# Substitutions in an antibody Fv designed against FKBP10

The target is an FKBP-type domain of the mouse peptidyl-prolyl cis-trans isomerase FKBP10.

Target sequence: GDFIRYHYNCSLLDGTRLFSSHDYEAPQEITLGANKVIEGLDRGLQGMCVGERRQLIVPPHLAHGENGARGVPGSAVLLFEVELVSRE

Starting Fv, with heavy and light chains each numbered sequentially: VH: QVQLVQSGAEVKKPGASVKVSCKAFGYTFLAYDIHWVRQAPGQGLEWVGWILFRDGETNYAQKFQGRVTMTRDTSISTAYMELSRLRSDDTAVYYCARSELRNYLNIYLHYWGQGTMVTVSS VL: DIQMTQSPSSVSASVGDRVTIACRASQSINKWVNWYQQRPGKAPQLLIYAADDLRSGVPSRFSGSGSGTDFTLTINSLQPEDFATYYCQQGKSQTLTFGGGTKLEIK

Here is the predicted structure of the unmutated complex.
Amino acid sequence: GDFIRYHYNCSLLDGTRLFSSHDYEAPQEITLGANKVIEGLDRGLQGMCVGERRQLIVPPHLAHGENGARGVPGSAVLLFEVELVSRE
Amino acid sequence: QVQLVQSGAEVKKPGASVKVSCKAFGYTFLAYDIHWVRQAPGQGLEWVGWILFRDGETNYAQKFQGRVTMTRDTSISTAYMELSRLRSDDTAVYYCARSELRNYLNIYLHYWGQGTMVTVSS
Amino acid sequence: DIQMTQSPSSVSASVGDRVTIACRASQSINKWVNWYQQRPGKAPQLLIYAADDLRSGVPSRFSGSGSGTDFTLTINSLQPEDFATYYCQQGKSQTLTFGGGTKLEIK
């Protein structure tokens, strides 16, 4: 339920870069548990301390599934590197 | 800050084509998509389609399949929408709008161009 | 496509009133509804995304709520600058759809 700000880098397991919050000059902001982001990322952000970094390996069924999404191939396993910037 | 600047108004005859441009300012990273939304006089908003700026993948509303082509030129940060076989009910303001490729499940249009009036008159 | 049914199509209200605008989706879209304000002669502007998240700089008198199929936009203490047309838009599908709009008239 917390409102958080976090940075992330998202890539395929082969290293292909997909998205990064650093490209937008501000951290991404969400309310945890509000289904704002893919389930694997929401789960992986739970319980982080401010300043903590994590790697998350997110299988397709907790991400964009067999069909993918804009800029994400179908059945992709996603690698996230996340850092919690703030929590309110 | 991100700005989207569109080409000027167009007057066309039925059966012609129109190509509207949308130039993005503010940064050059390619992880976003450009949507096209039109609005006929006195009417509501109608989504036409989107183009992924990075790779050029497109998705068009069924109504426009076969008549619309969206392209982009990454070297000048510009997206284009071409609508062919124009008819009088294509008269509308055509907006470009930008959504960012992020891990959000929700697609929303944060930045909008000023609109381009396209008039199709017999 | 996911149809968005917006009501009412127009509303007249006085400065200071509370106005509520409804939007219904033809199938569940979780919280993936976005709201836009369009003043006459201007491009639409994003007000609220994901049902209840205010865009930075939007006055706090605007609020959104809902989940599933039923969503509302509320304007508390209506101001003269709020005279505009409001649109909901579903953002769940790769094929976006808008509601028909609600014209808010100050009276």

All structures and binding changes described here are computed predictions rather than laboratory measurements.

## Heavy glutamate 100 to aspartate

In this design, heavy glutamate 100 to aspartate is predicted to render the Fv no more or less sticky toward the target. Heavy Glu100, in CDR-H3, rests against target Tyr24. Aspartate keeps the charge on a shorter side chain, but its placement is too uncertain to show whether the contact survives. The starting design remains the incumbent, the best design so far.

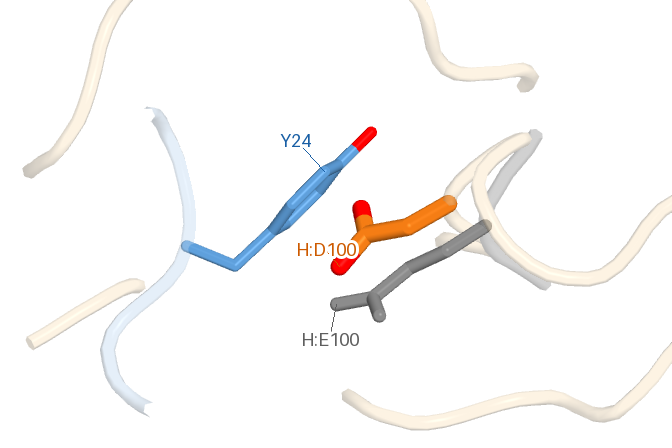
Heavy glutamate 100 (gray) to aspartate (orange), with target Tyr24 (blue). Dashes in these pictures mark polar contacts in a single prediction; the text counts only contacts that most of the models share.

## Heavy arginine 54 to lysine

Next to the incumbent, the heavy arginine 54 to lysine variant is predicted to bind worse. From CDR-H2, heavy Arg54 hydrogen-bonds to the backbone of target Leu18 and Gly71. The lysine cannot be placed reliably, but since it retains the positive charge, the loss may reflect the guanidinium group's ability to bridge two acceptors. Arginine is kept.

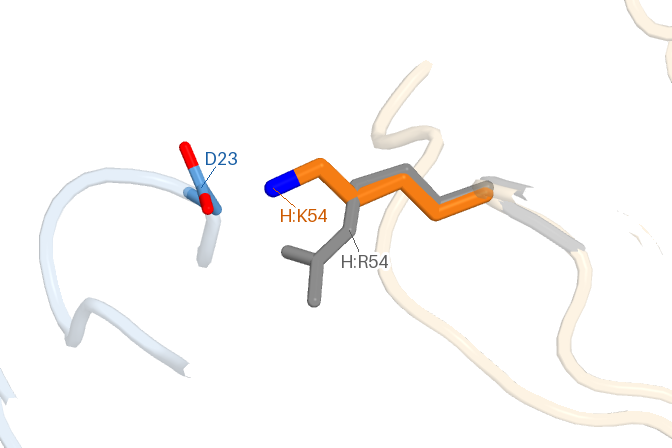
Heavy arginine 54 to lysine, with target Asp23 and the old binder overlaid on the new pose.

## Heavy asparagine 103 to isoleucine

Following the substitution of heavy asparagine 103 to isoleucine, the modelled complex shows essentially unchanged binding. Heavy Asn103, in CDR-H3, hydrogen-bonds to target Gln28 and lies against target Leu41 and Phe80. Nonpolar contact might compensate for giving up the hydrogen bond, although there is no dependable structure to confirm this. The incumbent stands.

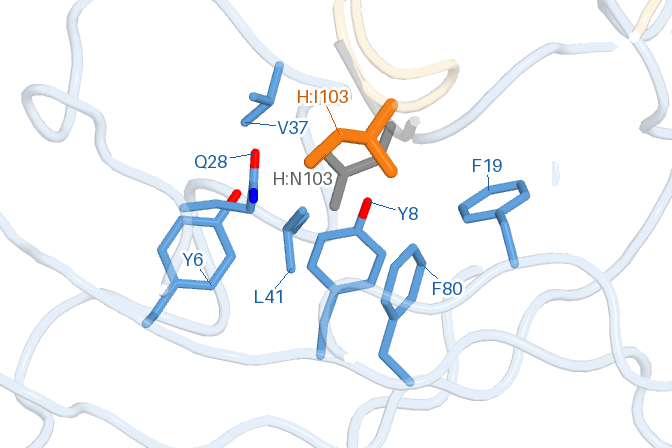
Heavy asparagine 103 to isoleucine, with target residues including Gln28, Leu41 and Phe80.

## Heavy leucine 101 to isoleucine

Heavy leucine 101 to isoleucine appears to impair predicted binding, though with some doubt. This CDR-H3 leucine touches target Phe19 and Arg70, while its backbone hydrogen-bonds to target Tyr24. Moving the branch point nearer the main chain could disturb that arrangement, but the variant's geometry is unresolved. Leucine stays.

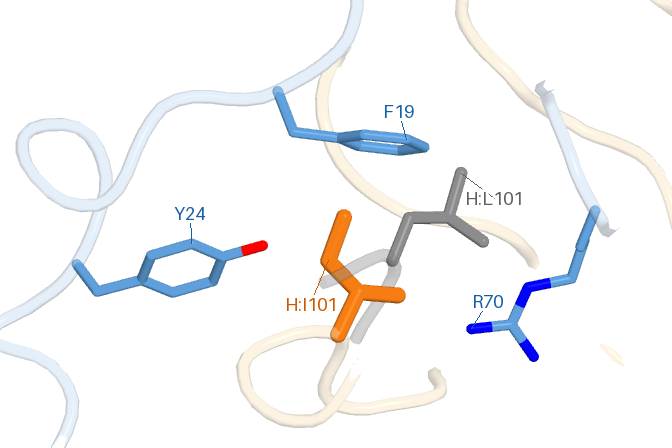
Heavy leucine 101 to isoleucine, with target Phe19, Tyr24 and Arg70.

## Heavy phenylalanine 29 to serine

Heavy phenylalanine 29 to serine is expected to leave the Fv binding the target more tightly. Both residues contact target Asp23 from CDR-H1, and with serine present, heavy Tyr27 gains a hydrogen bond to the backbone of that aspartate. Removing the bulky ring may let the loop settle more favorably against this polar stretch. The design becomes the incumbent.

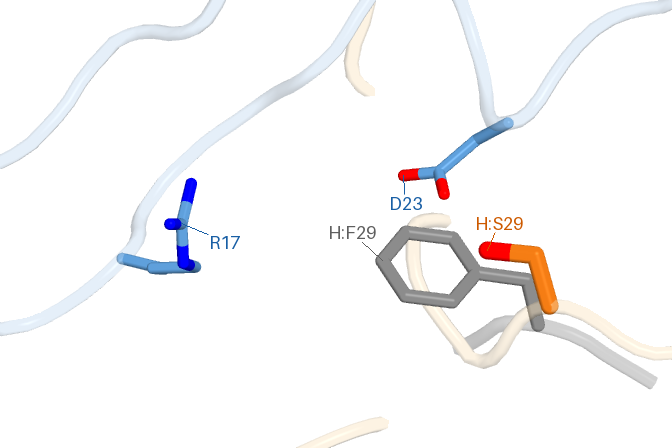
Heavy phenylalanine 29 to serine, with target Arg17 and Asp23.

## Heavy arginine 102 to proline

Changing heavy arginine 102 to proline brings a decline in predicted binding. The CDR-H3 arginine lies against target Tyr24, whereas proline meets target Phe19 and Arg70. Heavy Tyr27 and Glu100 also lose contact with target Tyr24, although heavy Leu101 gains it, and the newly acquired bond to target Asp23 disappears. Proline's constrained backbone plausibly reshapes the loop, and the substitution is discarded.

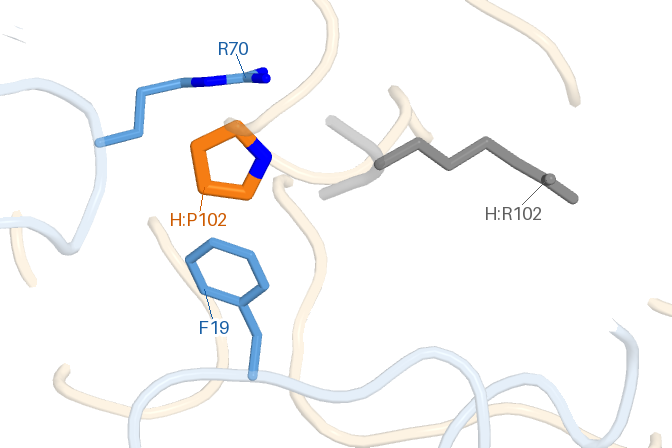
Heavy arginine 102 to proline, with target Phe19 and Arg70 and the old binder overlaid on the new pose.

## Heavy isoleucine 107 to threonine

In this design, heavy isoleucine 107 to threonine is computed to make the Fv less sticky toward the target. Threonine preserves this CDR-H3 position's contact with target Arg70 and adds a hydrogen bond to it. Elsewhere in the loop, heavy Arg102 gains contacts, but heavy Asn103 parts from target Tyr8 and Phe80, and heavy Tyr104 from target Gln28. These losses may outweigh the new bond. The incumbent is unchanged.

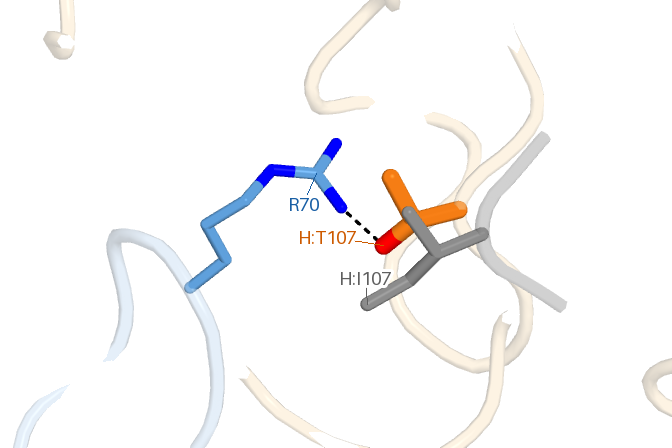
Heavy isoleucine 107 to threonine, with target Arg70.

## Heavy isoleucine 107 to threonine and light arginine 55 to histidine

Compared with the incumbent, the variant combining heavy isoleucine 107 to threonine with light arginine 55 to histidine is predicted to bind worse. Heavy Thr107 again hydrogen-bonds to target Arg70, while light position 55, in CDR-L2, has no stable target contact with either side chain. Heavy Arg54 exchanges its bond to target Leu18 for a salt bridge with target Asp23, but also approaches target Arg17, where like charges may repel. Neither substitution is adopted here.

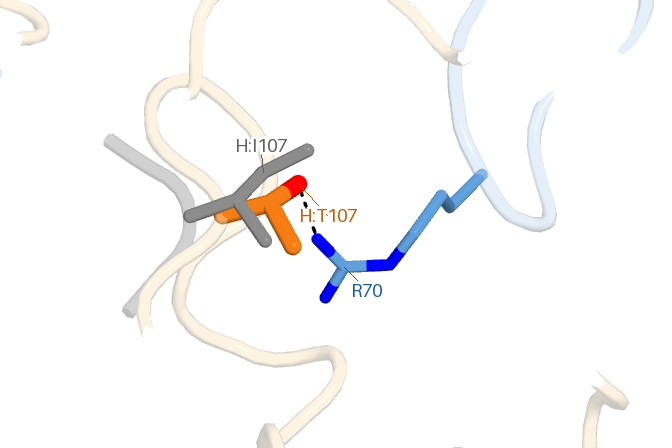
Heavy isoleucine 107 to threonine in the design carrying light His55, with target Arg70.

## Heavy tyrosine 32 to methionine and heavy isoleucine 107 to threonine

Following heavy tyrosine 32 to methionine together with heavy isoleucine 107 to threonine, the modelled complex shows improved binding. Heavy Thr107 hydrogen-bonds to target Arg70 in place of isoleucine's packing. Heavy position 32 makes no lasting target contact before or after, yet its CDR-H1 neighbors gain some: heavy Tyr27 meets target Glu25, heavy Ser29 bonds to the backbone of target Asp23, and heavy Ala31 rests on target Tyr24.

Since threonine alone is unfavorable, methionine seems to make the difference, perhaps by altering how CDR-H1 sits. Whether it would help without threonine is untested. Both substitutions enter the new incumbent.

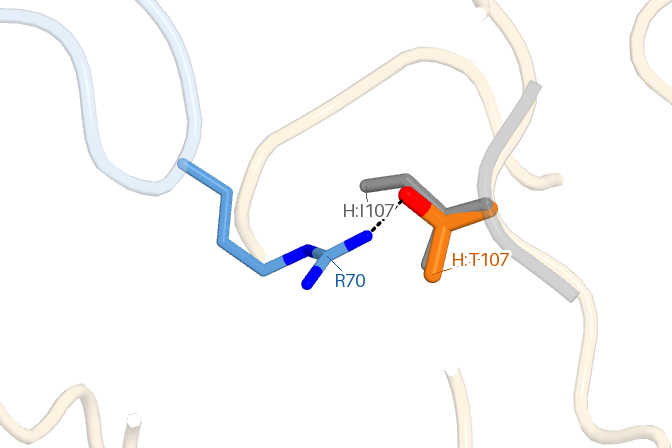
Heavy isoleucine 107 to threonine in the design carrying heavy Met32, with target Arg70.

## Heavy tryptophan 50 to glutamine and heavy arginine 102 to isoleucine

Heavy tryptophan 50 to glutamine, paired with heavy arginine 102 to isoleucine, appears to impair predicted binding severely. In the incumbent, heavy Trp50 of CDR-H2 lies against target Arg70, and heavy Arg102 against target Tyr24. Both are pairings of an aromatic ring with arginine, which can be favorable, and this design removes them together. No reliable structure emerges, and the loss cannot be apportioned. Both substitutions are dropped.

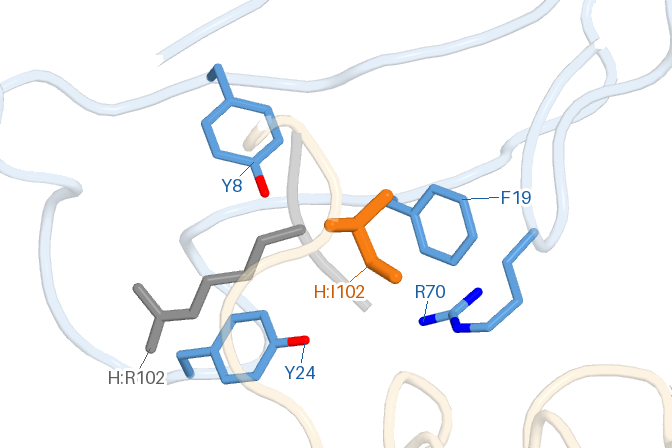
Heavy arginine 102 to isoleucine, with target Tyr8, Phe19, Tyr24 and Arg70.

## Heavy leucine 101 to tryptophan

Heavy leucine 101 to tryptophan is expected to leave the Fv binding less tightly. Tryptophan retains the contact with target Phe19 and the bond to target Tyr24, and also reaches target Tyr8 and Cys10. However, the Fv shifts, and heavy Tyr27 loses its hydrogen bonds to the backbone of target Asp23 and Tyr24. Taken with the isoleucine result, this suggests that leucine's shape matters more than hydrophobic bulk. Leucine is retained.

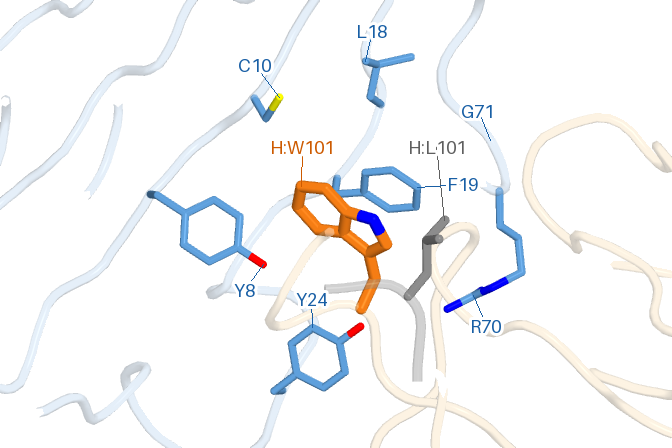
Heavy leucine 101 to tryptophan, with target residues including Tyr8, Cys10, Phe19 and Tyr24.

## Heavy asparagine 103 to phenylalanine and heavy threonine 107 to tryptophan

Introducing heavy asparagine 103 to phenylalanine and heavy threonine 107 to tryptophan yields a decline in computed binding. Heavy Phe103 lies among target Tyr8, Cys10, Phe19, Ile38, Leu41 and Phe80, but lacks asparagine's hydrogen bonds to target Tyr6 and Gln28. Heavy Trp107 touches target Arg70 without threonine's bond, and heavy Tyr27 again releases target Asp23 and Tyr24. The added nonpolar contact may not repay these polar losses, though neither substitution can be singled out. The incumbent stands.

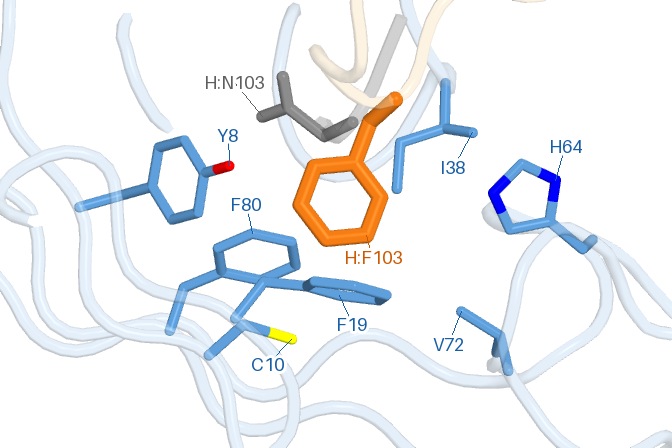
Heavy asparagine 103 to phenylalanine, with target residues including Tyr8, Phe19, Ile38 and Phe80.

## Heavy tyrosine 104 to leucine

Here, heavy tyrosine 104 to leucine is predicted to leave the Fv about as sticky toward the target as before. The CDR-H3 tyrosine contacts target Gln28 and Val37, and leucine keeps only the former. Gains elsewhere, including a hydrogen bond from heavy Tyr27 to the backbone of target His22, may compensate. The ring seems dispensable in this setting, but with no clear benefit from leucine, tyrosine remains.

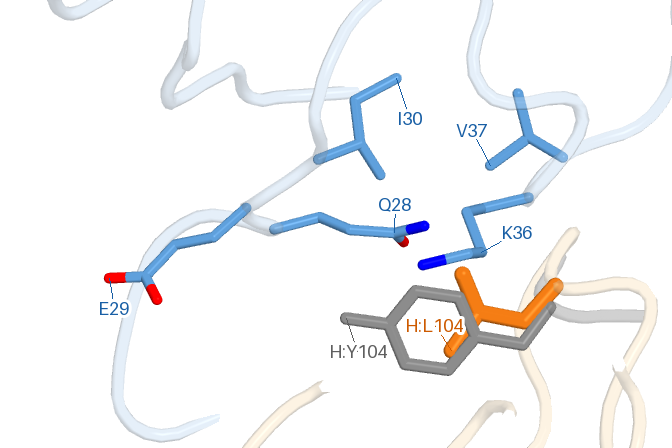
Heavy tyrosine 104 to leucine, with target Gln28, Glu29, Ile30, Lys36 and Val37.

## Heavy leucine 30 to arginine

Next to the incumbent, the heavy leucine 30 to arginine variant is predicted to bind better. Neither residue holds a persistent target contact from this CDR-H1 position, so the contacts do not explain the gain. Longer-range attraction is one possibility, since the loop faces acidic target Asp23 and Glu25. This design becomes the incumbent.

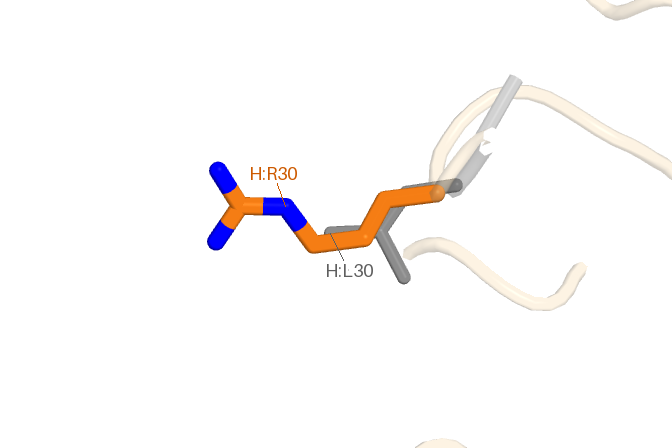
Heavy leucine 30 to arginine, with no target residue near enough to be drawn.

## Light aspartate 53 to glutamine

After the substitution of light aspartate 53 to glutamine, the modelled complex shows much the same binding. Light Asp53, in CDR-L2, forms a salt bridge with target Lys36, which glutamine only grazes. Heavy Arg30 gains contact with target Asp23 and Tyr24, while heavy Thr107 loses its bond to target Arg70. Either the salt bridge contributes little or other adjustments offset its loss. Aspartate is kept.

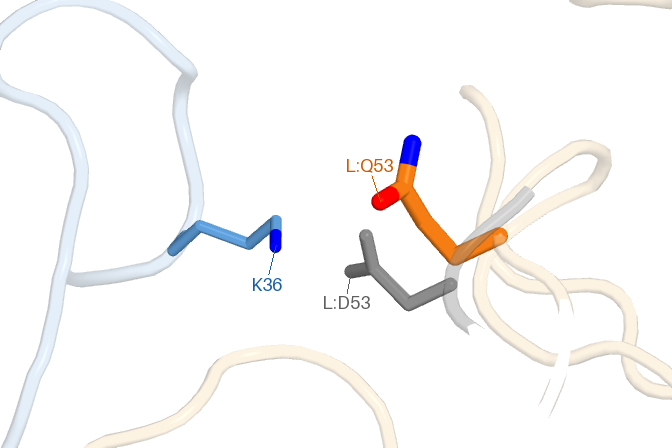
Light aspartate 53 to glutamine, with target Lys36.

## Heavy aspartate 33 to tryptophan

Heavy aspartate 33 to tryptophan appears to weaken predicted binding greatly. Heavy Asp33, in CDR-H1, sits against target Arg70 and forms a salt bridge with it. Tryptophan removes the complementary charge and adds considerable bulk; either could be responsible, and the variant's structure is too uncertain to distinguish them. The substitution is rejected.

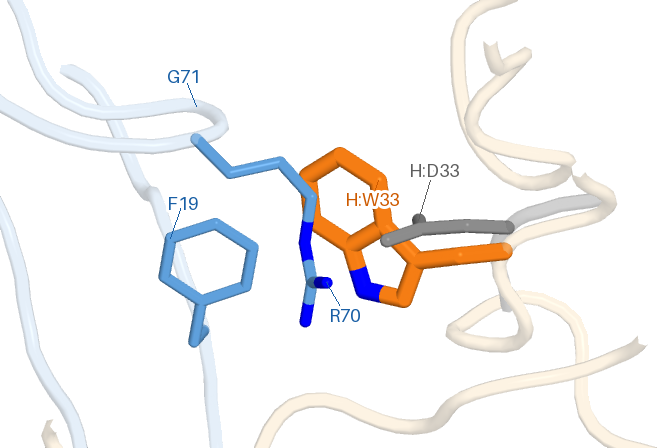
Heavy aspartate 33 to tryptophan, with target Phe19, Arg70 and Gly71.

## Heavy tryptophan 50 to glutamate and heavy tyrosine 104 to leucine

Heavy tryptophan 50 to glutamate with heavy tyrosine 104 to leucine is expected to leave the Fv binding far less tightly. The pair removes the indole beside target Arg70 and the phenol that touches target Gln28, at a position hydrogen-bonded to the backbone of target Glu29. Neither replacement can be located with confidence. Because the leucine alone is about neutral in an earlier incumbent, suspicion falls on heavy position 50, where a negative charge seems unable to replace the ring. Neither is carried forward.

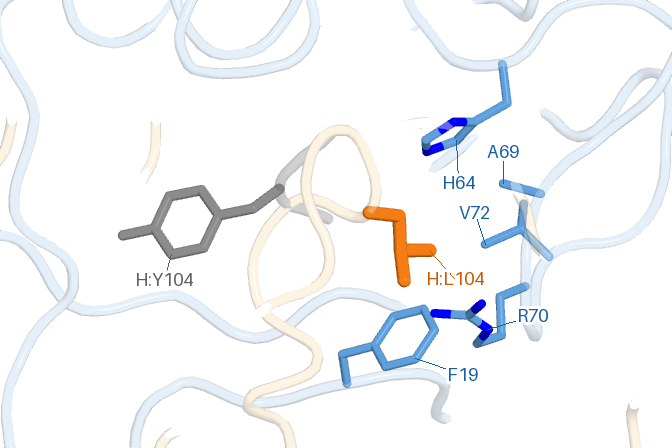
Heavy tyrosine 104 to leucine, with target residues including Phe19, His64 and Arg70 and the old binder overlaid on the new pose.

## Heavy tryptophan 50 to serine

Changing heavy tryptophan 50 to serine produces a large decline in predicted binding. Serine hydrogen-bonds to target Arg70, but the tryptophan's packing is gone, and heavy Leu52 also loses contact with that arginine. This single substitution supports the inference that the broad aromatic surface matters, consistent with both paired designs that place a polar residue here. Tryptophan stays.

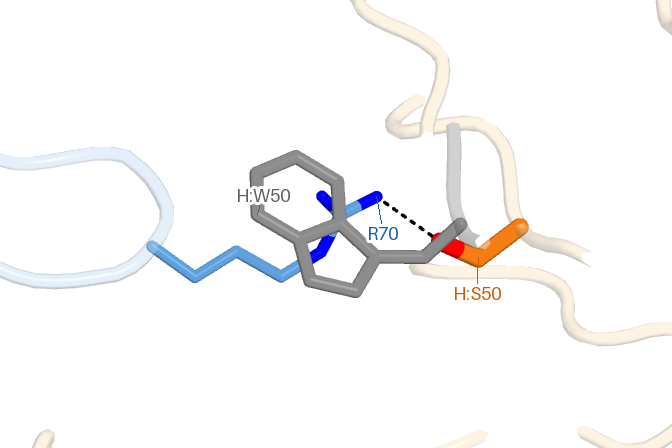
Heavy tryptophan 50 to serine, with target Arg70.

## The resulting design

The overall best design carries four heavy-chain substitutions: phenylalanine 29 to serine, leucine 30 to arginine, tyrosine 32 to methionine and isoleucine 107 to threonine. It is predicted to bind far better than the starting Fv, and its interface is modelled with moderate confidence.

Final sequence: VH: QVQLVQSGAEVKKPGASVKVSCKAFGYTSRAMDIHWVRQAPGQGLEWVGWILFRDGETNYAQKFQGRVTMTRDTSISTAYMELSRLRSDDTAVYYCARSELRNYLNTYLHYWGQGTMVTVSS VL: DIQMTQSPSSVSASVGDRVTIACRASQSINKWVNWYQQRPGKAPQLLIYAADDLRSGVPSRFSGSGSGTDFTLTINSLQPEDFATYYCQQGKSQTLTFGGGTKLEIK

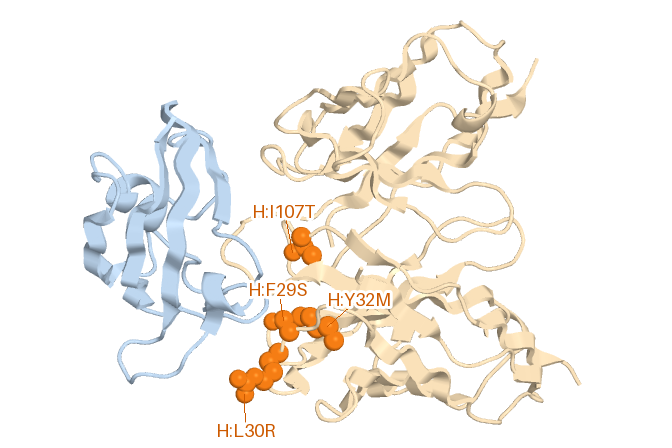
The whole final complex, with the target pale blue, the Fv pale orange and side chains that differ from the start as orange spheres.

## What this target wants from a binder

The predictions favor enclosing target Arg70 with an acidic side chain at heavy position 33 and a large aromatic at heavy position 50; all the largest losses involve replacing one of these. Heavy Leu52, Ser99 and Thr107 and light Gln94 also surround that arginine, although the threonine features in an improvement only alongside heavy Met32.

They also favor arginine at heavy position 54 to bridge the target backbone, leucine at heavy position 101 against target Phe19, and arginine over proline at heavy position 102 beside target Tyr24. Heavy Leu105 and light Trp32 contact the region around target Lys36, but their preferences are untested. Heavy positions 100, 103 and 104 and light position 53 each tolerate the one substitution tried alone.

Every predicted gain involves CDR-H1, which faces target Asp23 to Glu25. The favored residues there are a small polar serine at heavy position 29, arginine at 30 and methionine at 32, the last two apparently acting without stable target contact. The predictions disfavor polar replacements for heavy Trp50, and extra CDR-H3 bulk that wins local contacts while loosening the hold of heavy Tyr27 on the target.